# Varying a nanobody against a Reinekea PilZ domain

The nanobody covers a largely hydrophobic surface formed by several β-strands and the N-terminal loop of its target, a PilZ domain-containing protein from Reinekea. All structures and outcomes here are computed predictions, and real binding may differ.

Target sequence: MTATRAPRFGQLEIPLTLIADDNSQILCSCRNISSTGAFLSVVDSEPALYVGMSLQTKMLKKGQLTNVRLIVERIQTDGFGVRFV

Starting nanobody: QVQLVESGGGLVQTGGSLRLSCAASGRTVSVHAFGWFRQAPGKEREFVSSISSDGGITFYANSVKGRFTISRDNAKNTVYLQMNSLKAEDTAVYYCAAIVLYIDDYDRPRLQFYWGQGTQVTVSS

Predicted structure:
Amino acid sequence: MTATRAPRFGQLEIPLTLIADDNSQILCSCRNISSTGAFLSVVDSEPALYVGMSLQTKMLKKGQLTNVRLIVERIQTDGFGVRFV
Amino acid sequence: QVQLVESGGGLVQTGGSLRLSCAASGRTVSVHAFGWFRQAPGKEREFVSSISSDGGITFYANSVKGRFTISRDNAKNTVYLQMNSLKAEDTAVYYCAAIVLYIDDYDRPRLQFYWGQGTQVTVSS
Repeated sequence: MTATRAPRFGQLEIPLTLIADDNSQILCSCRNISSTGAFLSVVDSEPALYVGMSLQTKMLKKGQLTNVRLIVERIQTDGFGVRFV
Repeated sequence: QVQLVESGGGLVQTGGSLRLSCAASGRTVSVHAFGWFRQAPGKEREFVSSISSDGGITFYANSVKGRFTISRDNAKNTVYLQMNSLKAEDTAVYYCAAIVLYIDDYDRPRLQFYWGQGTQVTVSS
């Protein structure tokens, strides 16, 4: 069958690794993603997140892994929201 | 483009085990996360499990945690779902999905799912 847009799920956990400016890794679960941002939960750690924090992840661009910058926009008890830059 | 073929489904009694396989082919298969989803008759497709590209991070739906194990063999481009302690409510068509994070031609981050055709799992008492 063919590629489709992600359907909406009651529970969805997509693995995503973020890299902080000090090169430390933050392992996350991504529940949803749009062209402008994502909502993430941290897995098995307690990083010192703050609004305005710059993070990176890798995504494919024309078949090559490329660094993508994220900015933390909000922090909640069940996760945090990021904006793509 | 990613192509996915599931296998290993069948009829099994409550308490039994099955192992599903998902053979993946296409460009950049080793850099994608993968997931298993399922759809029971009359219900929406639901998340079961996911695994990172290197296999180091896994997630499970609460309903299967402790009974199902996802794994992958990148040398064979194959993702597995080991299903133990099966219950009647596990009856469904199981779908493998490649989960692709990419930047489109307009520099926008996107999430794309590529689906297999599914394999039937039936758990009877």

Residues are numbered sequentially along each chain, not by an antibody scheme. At the start, the binder's CDR2 and neighbouring framework lie along target Gln11 to Pro15, while CDR3 reaches target Met59 to Lys61 and the N-terminal loop. Each step changes the binder and is compared with the best design so far, initially the starting one.

## Step 1

Changing leucine 101 to proline and proline 109 to asparagine is predicted to diminish binding. In CDR3, Pro101 keeps its contact with target Met59 and its backbone hydrogen bond to target Leu60. Asn109 stays against target Met59 and Phe84 but leaves Ser35. Altered loop geometry may be the cost. Neither change is kept.

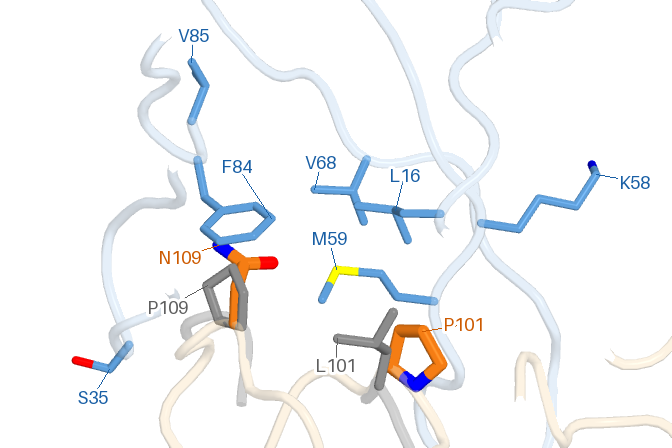
Leucine 101 to proline and proline 109 to asparagine near target Ser35, Met59 and Phe84, with old side chains gray, new ones orange and target residues blue. In every panel, a dashed line is a polar contact in that particular model; the text counts only contacts that most of the models share.

## Step 2

With serine 52 to threonine and phenylalanine 59 to histidine, both in CDR2, predicted binding is reduced. Thr52 still meets target Pro15. His59 loses target Ile14, and the backbone hydrogen bond from binder Asn62 to target Gln11 disappears. The smaller, more polar ring may cover this strand less well.

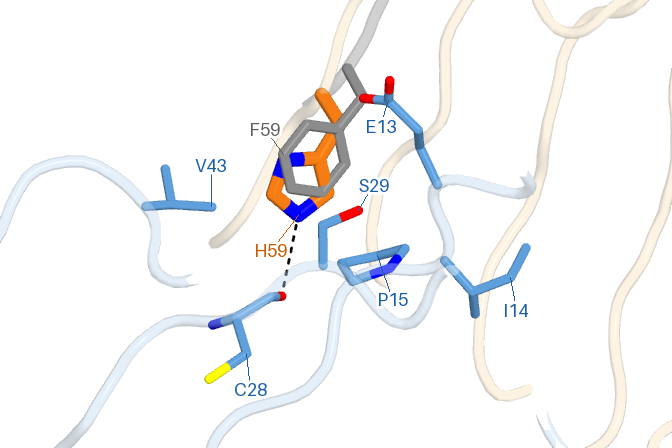
Phenylalanine 59 to histidine beside target Glu13, Ile14 and Pro15.

## Step 3

Proline 109 to serine and glutamine 112 to serine leave predicted binding about unchanged. Ser109 retains target Met59 and Phe84 but loses Ser35, while Ser112 gives up a hydrogen bond to the backbone of target Thr4. These lost contacts appear dispensable. Without a gain, the changes are dropped.

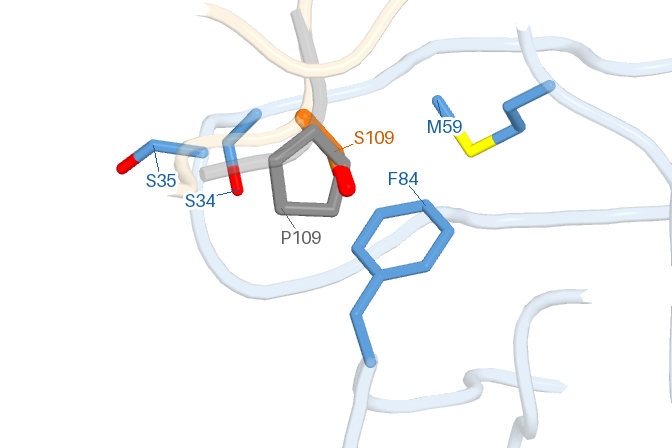
Proline 109 to serine near target Ser35, Met59 and Phe84.

## Step 4

Histidine 32 to tyrosine, with isoleucine 103 to phenylalanine, is predicted to impair binding. In CDR1, Tyr32 loses a faint contact with target Leu60. Phe103 meets target Met59, Lys61 and Val68 as isoleucine did, but binder Pro109 loses Met59. The larger ring may disturb the rest of CDR3.

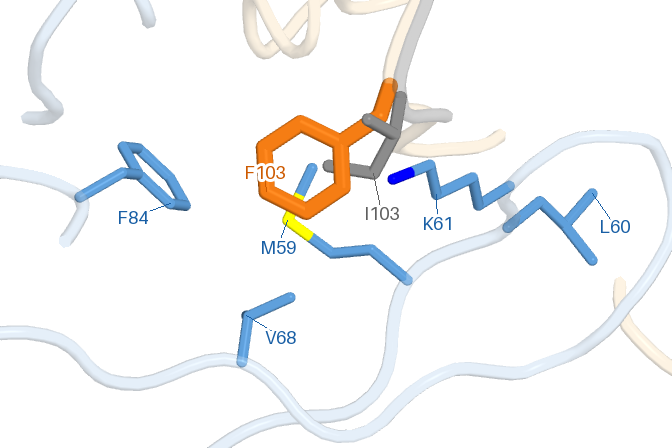
Isoleucine 103 to phenylalanine among target Met59, Lys61 and Val68.

## Step 5

Predicted binding is essentially unchanged by leucine 111 to methionine and tyrosine 114 to arginine. Flexible, hydrophobic methionine still reaches target Ile14 and Ile33, though not Ala6. Arg114 loses target Ala3, apparently a minor contact.

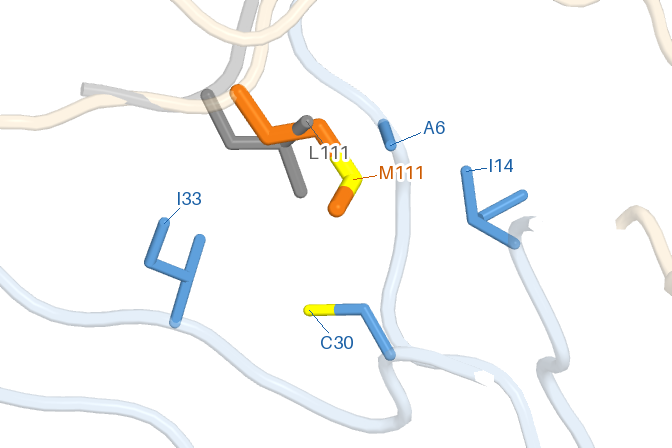
Leucine 111 to methionine near target Ala6, Ile14 and Ile33.

## Step 6

Serine 50 to tyrosine and isoleucine 103 to methionine are predicted to diminish binding sharply. Ser50 hydrogen-bonded to the backbone of target Glu13, whereas Tyr50 reaches target Pro15, Thr17 and Leu27. The binder shifts, and its framework Phe37 and Phe47 lose contacts along target Gln11 to Glu13. Met103 also loses target Lys61 and Val68. Tyrosine may be too large for this close approach.

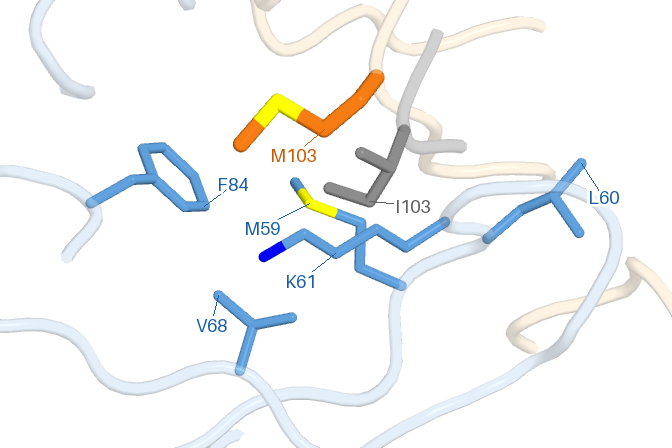
Isoleucine 103 to methionine near target Met59, Lys61 and Val68.

## Step 7

After isoleucine 51 to leucine and tyrosine 114 to serine, predicted binding is about unchanged. Either side chain at 51 only grazes target Pro15. Ser114 loses target Ala3, again suggesting that this contact matters little.

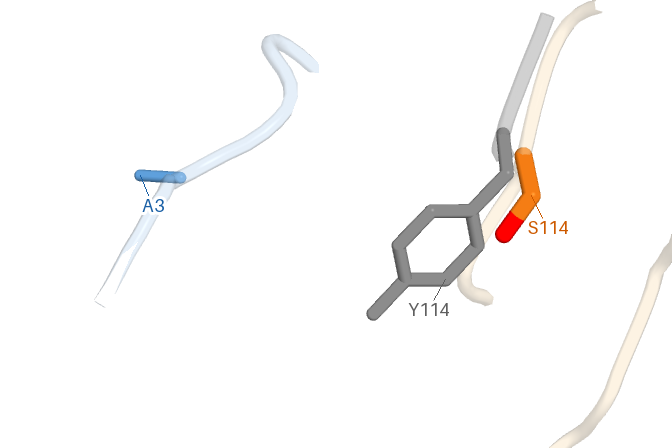
Tyrosine 114 to serine near target Ala3.

## Step 8

Isoleucine 51 to tryptophan and phenylalanine 59 to lysine are predicted to impair binding. Trp51 makes no lasting target contact. Lys59 forms a salt bridge with target Glu13 but abandons Ile14, Pro15, Ser29 and Val43. The charge pair probably cannot replace the ring's broad coverage.

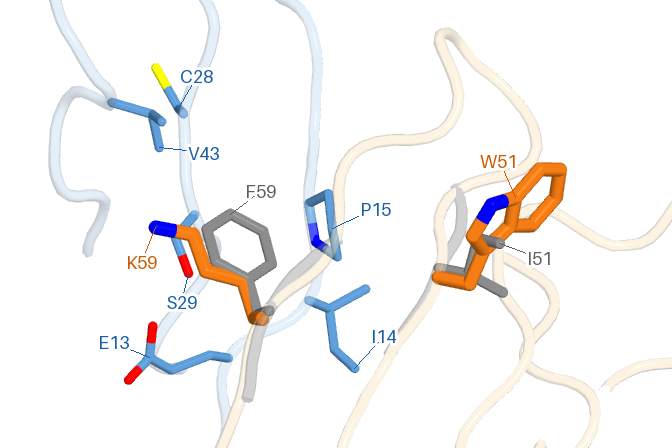
Isoleucine 51 to tryptophan and phenylalanine 59 to lysine near target Glu13, Pro15 and Val43.

## Step 9

With histidine 32 to phenylalanine and serine 50 to histidine, predicted binding is greatly reduced. Phe32 does not engage the target. His50 touches target Pro15 but lacks the hydrogen bond to Glu13, and binder Phe47 loses target Gln11, Leu12 and Glu13. A ring at 50 again seems to pry the framework away.

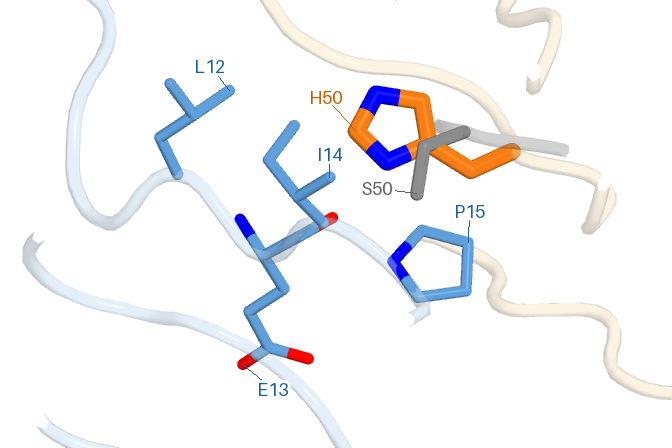
Serine 50 to histidine beside target Leu12 to Pro15.

## Step 10

Isoleucine 57 to threonine and phenylalanine 113 to tryptophan leave predicted binding roughly unchanged. Thr57 preserves the contacts with target Pro15 and Leu27. Trp113 exchanges target Ala6 and a backbone bond to Thr4 for Pro7, Phe9 and Leu12, perhaps an even trade.

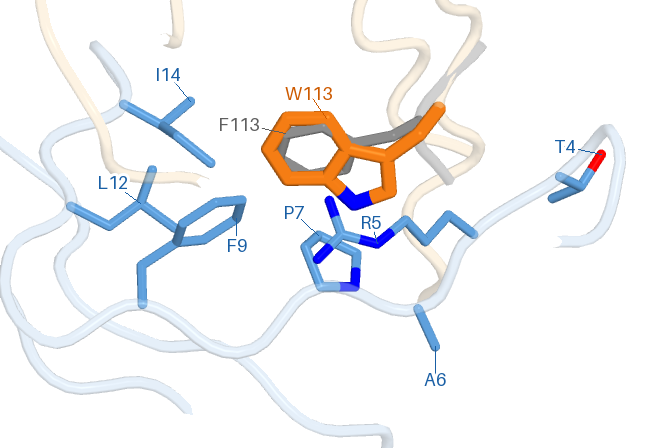
Phenylalanine 113 to tryptophan among target Ala6, Pro7, Phe9 and Leu12.

## Step 11

Serine 52 to isoleucine, paired with isoleucine 103 to glutamine, leaves predicted binding about unchanged. Ile52 still rests against target Pro15. Gln103 loses target Lys61 and Val68 but keeps Met59 and the backbone bond to Leu60. Methionine's similar losses in step 6 are therefore unlikely to explain that outcome.

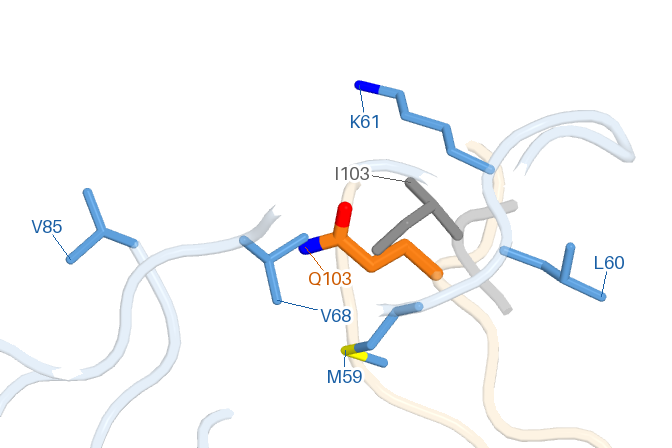
Isoleucine 103 to glutamine near target Met59, Lys61 and Val68.

## Step 12

Arginine 110 to glycine and glutamine 112 to arginine are predicted to boost binding. Arg110 had no stable target contact, and Gly110 merely brushes target Ile33. Arg112 keeps target Ala3, loses the Thr4 hydrogen bond and sits near the like charge of Arg5, which hardly explains a gain. However, binder Leu111 gains a backbone hydrogen bond with target Ala6, and binder Phe113 reaches target Pro7. Glycine's flexibility may let CDR3 settle closer, though neither change is tested alone. Both are carried forward in the new best design so far.

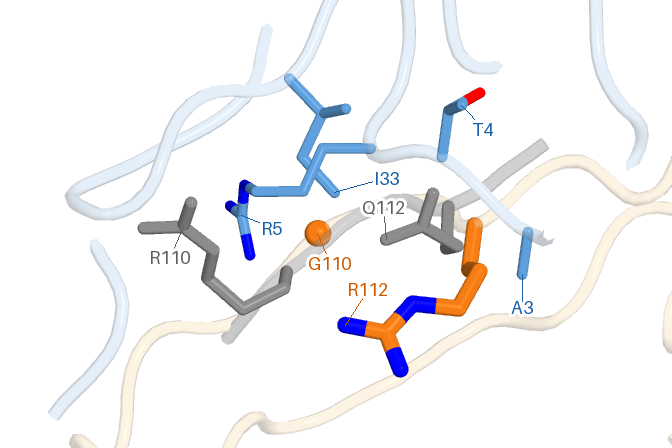
Arginine 110 to glycine and glutamine 112 to arginine near target Ala3, Arg5 and Ile33.

## Step 13

Predicted binding is about unchanged with serine 30 to phenylalanine and leucine 101 to methionine. In CDR1, Phe30 lies against target Leu60 and Leu65, where serine only skimmed Leu60. Met101 adds target Leu16. These extra hydrophobic contacts bring no evident benefit.

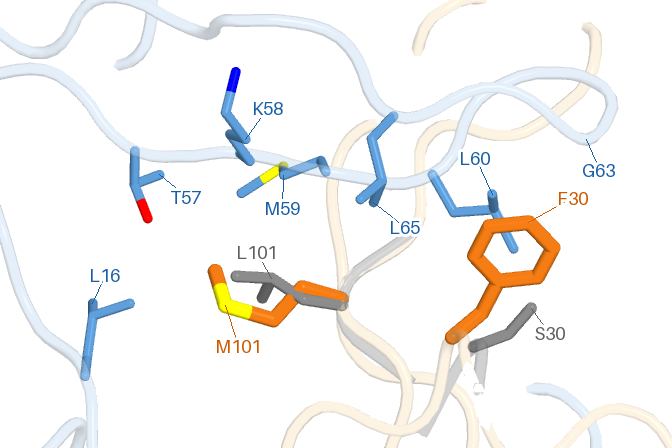
Serine 30 to phenylalanine and leucine 101 to methionine near target Leu16, Leu60 and Leu65.

## Step 14

Phenylalanine 59 to tyrosine and isoleucine 103 to tyrosine are predicted to impair binding severely. Tyr59 gains a hydrogen bond to the backbone of target Ser29 but loses Ile14 and Val43. Tyr103 keeps isoleucine's contacts, while binder His32 loses target Pro15 and Leu16. Added polarity at 59 or bulk at 103 could be responsible, though the contacts do not explain so large a drop.

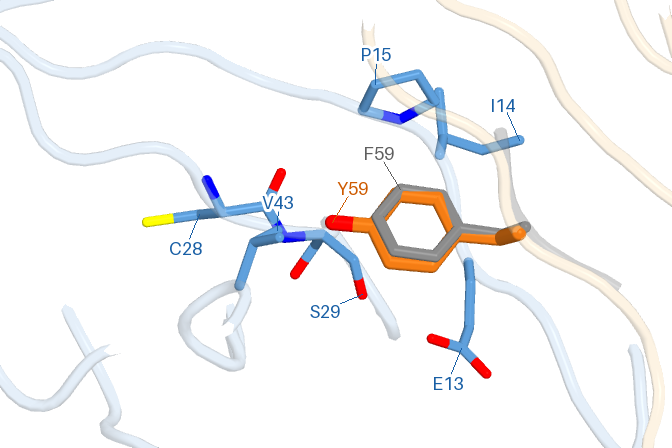
Phenylalanine 59 to tyrosine near target Ile14, Ser29 and Val43.

## Step 15

Serine 30 to glutamate and isoleucine 51 to tyrosine leave predicted binding effectively unchanged. Glu30 leans on target Leu60, and Tyr51 still only grazes target Pro15. Tolerance of a ring at 51 suggests that Lys59 was the costlier change in step 8.

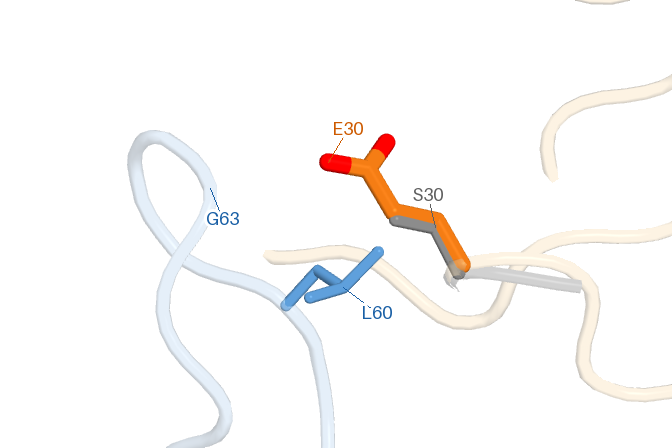
Serine 30 to glutamate near target Leu60 and Gly63.

## Step 16

With serine 50 to tyrosine and glycine 110 to tyrosine, predicted binding is strongly reduced. Tyr50 again trades target Glu13 for Pro15, Thr17 and Leu27, and the binder moves, its Phe37 losing target Leu12. Tyr110 finds no lasting partner. The repeated displacement points to bulk at 50, although losing glycine may contribute.

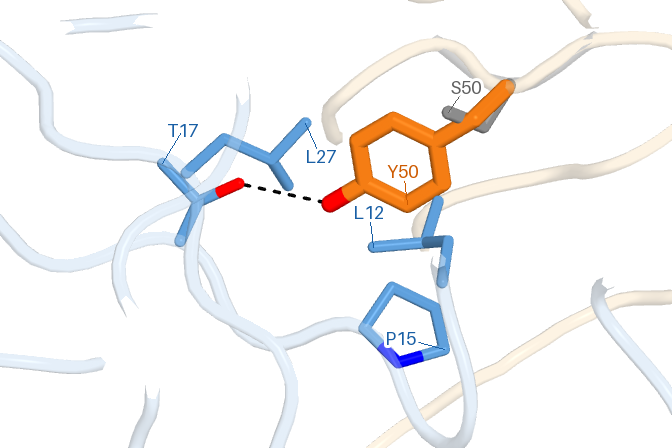
Serine 50 to tyrosine near target Pro15, Thr17 and Leu27, with the old binder overlaid on the new pose.

## Step 17

Changing serine 30 to histidine and aspartate 105 to lysine leaves predicted binding about unchanged. His30 contacts target Leu60, and Lys105 loses aspartate's marginal contact with target Lys62. Both positions seem peripheral, given that even a charge reversal is tolerated.

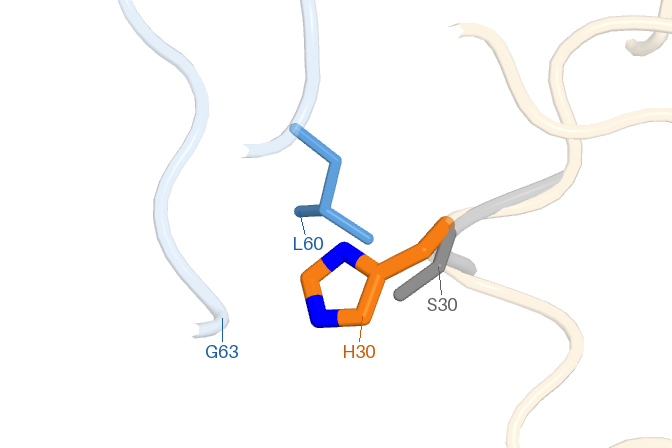
Serine 30 to histidine near target Leu60 and Gly63.

## Step 18

Leucine 101 to phenylalanine and isoleucine 103 to valine are predicted to improve binding. Phe101 keeps target Met59 and extends to Ile14, Leu16, Cys30 and Ile33. Val103 gives up target Val68, and both positions retain their backbone bonds to target Leu60. Binder Leu111 loses its bond to target Ala6 but regains Ile14. The ring plausibly fills a hydrophobic pocket that leucine and methionine left partly empty, though valine may share the credit. Both changes are carried forward.

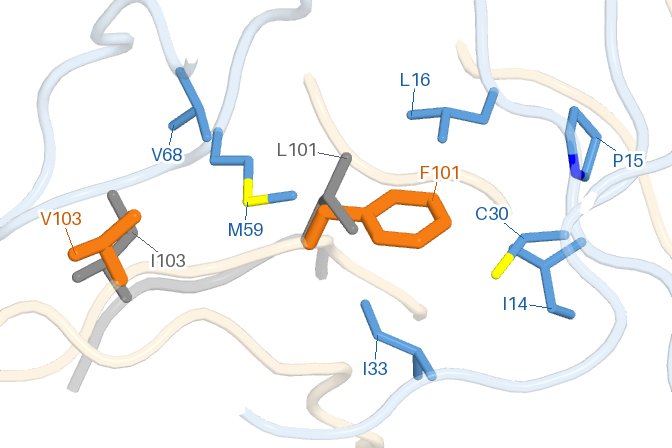
Leucine 101 to phenylalanine and isoleucine 103 to valine among target Ile14, Leu16, Cys30, Ile33 and Met59.

## Step 19

Serine 50 to arginine and isoleucine 99 to phenylalanine are predicted to diminish binding greatly. Arg50 keeps the hydrogen bond to target Glu13 and adds one to Ser29, while Phe99 still meets target Ile14. Yet binder Phe47 loses target Gln11 and Glu13, and binder Phe59 loses target Ser29. Size at 50 thus seems to matter even when the hydrogen bond survives. Neither change is kept.

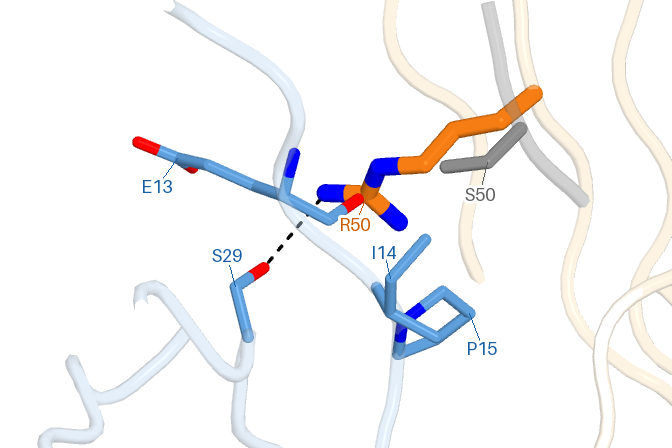
Serine 50 to arginine beside target Glu13, Pro15 and Ser29.

## The final design

The best design overall comes from step 18 and carries leucine 101 to phenylalanine, isoleucine 103 to valine, arginine 110 to glycine and glutamine 112 to arginine. Its predicted binding is much improved over the start, and its interface is modelled with confidence.

Final nanobody: QVQLVESGGGLVQTGGSLRLSCAASGRTVSVHAFGWFRQAPGKEREFVSSISSDGGITFYANSVKGRFTISRDNAKNTVYLQMNSLKAEDTAVYYCAAIVFYVDDYDRPGLRFYWGQGTQVTVSS

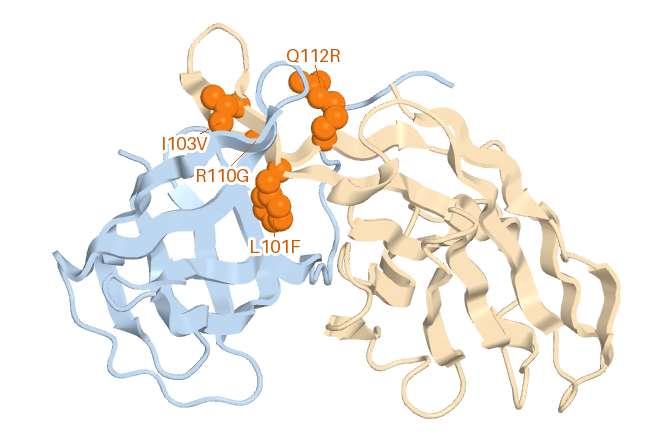
The final complex, with the target pale blue, the binder pale orange and side chains that differ from the start as orange spheres.

## What this target wants from a binder

In CDR3, the predictions favor phenylalanine at 101, against target Ile14, Leu16, Cys30, Ile33 and Met59, together with compact valine at 103. Both positions anchor the loop through backbone hydrogen bonds to target Leu60. Glycine at 110 with arginine at 112 is also favored, although neither makes a firm contact in the final model.

Along target Gln11 to Pro15, the predictions favor small serine at binder position 50 and nonpolar phenylalanine at 59. Binder Phe37, Phe47, Phe113 and Trp115 form an aromatic cover across target Ala6 to Glu13, and binder Asp107 pairs with target Lys61. Binder positions 30, 105 and 114 appear permissive.

The predictions argue against large residues at 50, more polar ones at 59 and, less clearly, aromatic rings at 103, bearing in mind that every change is tested with a partner. A new hydrogen bond or salt bridge is not expected to help if it displaces the surrounding hydrophobic contacts.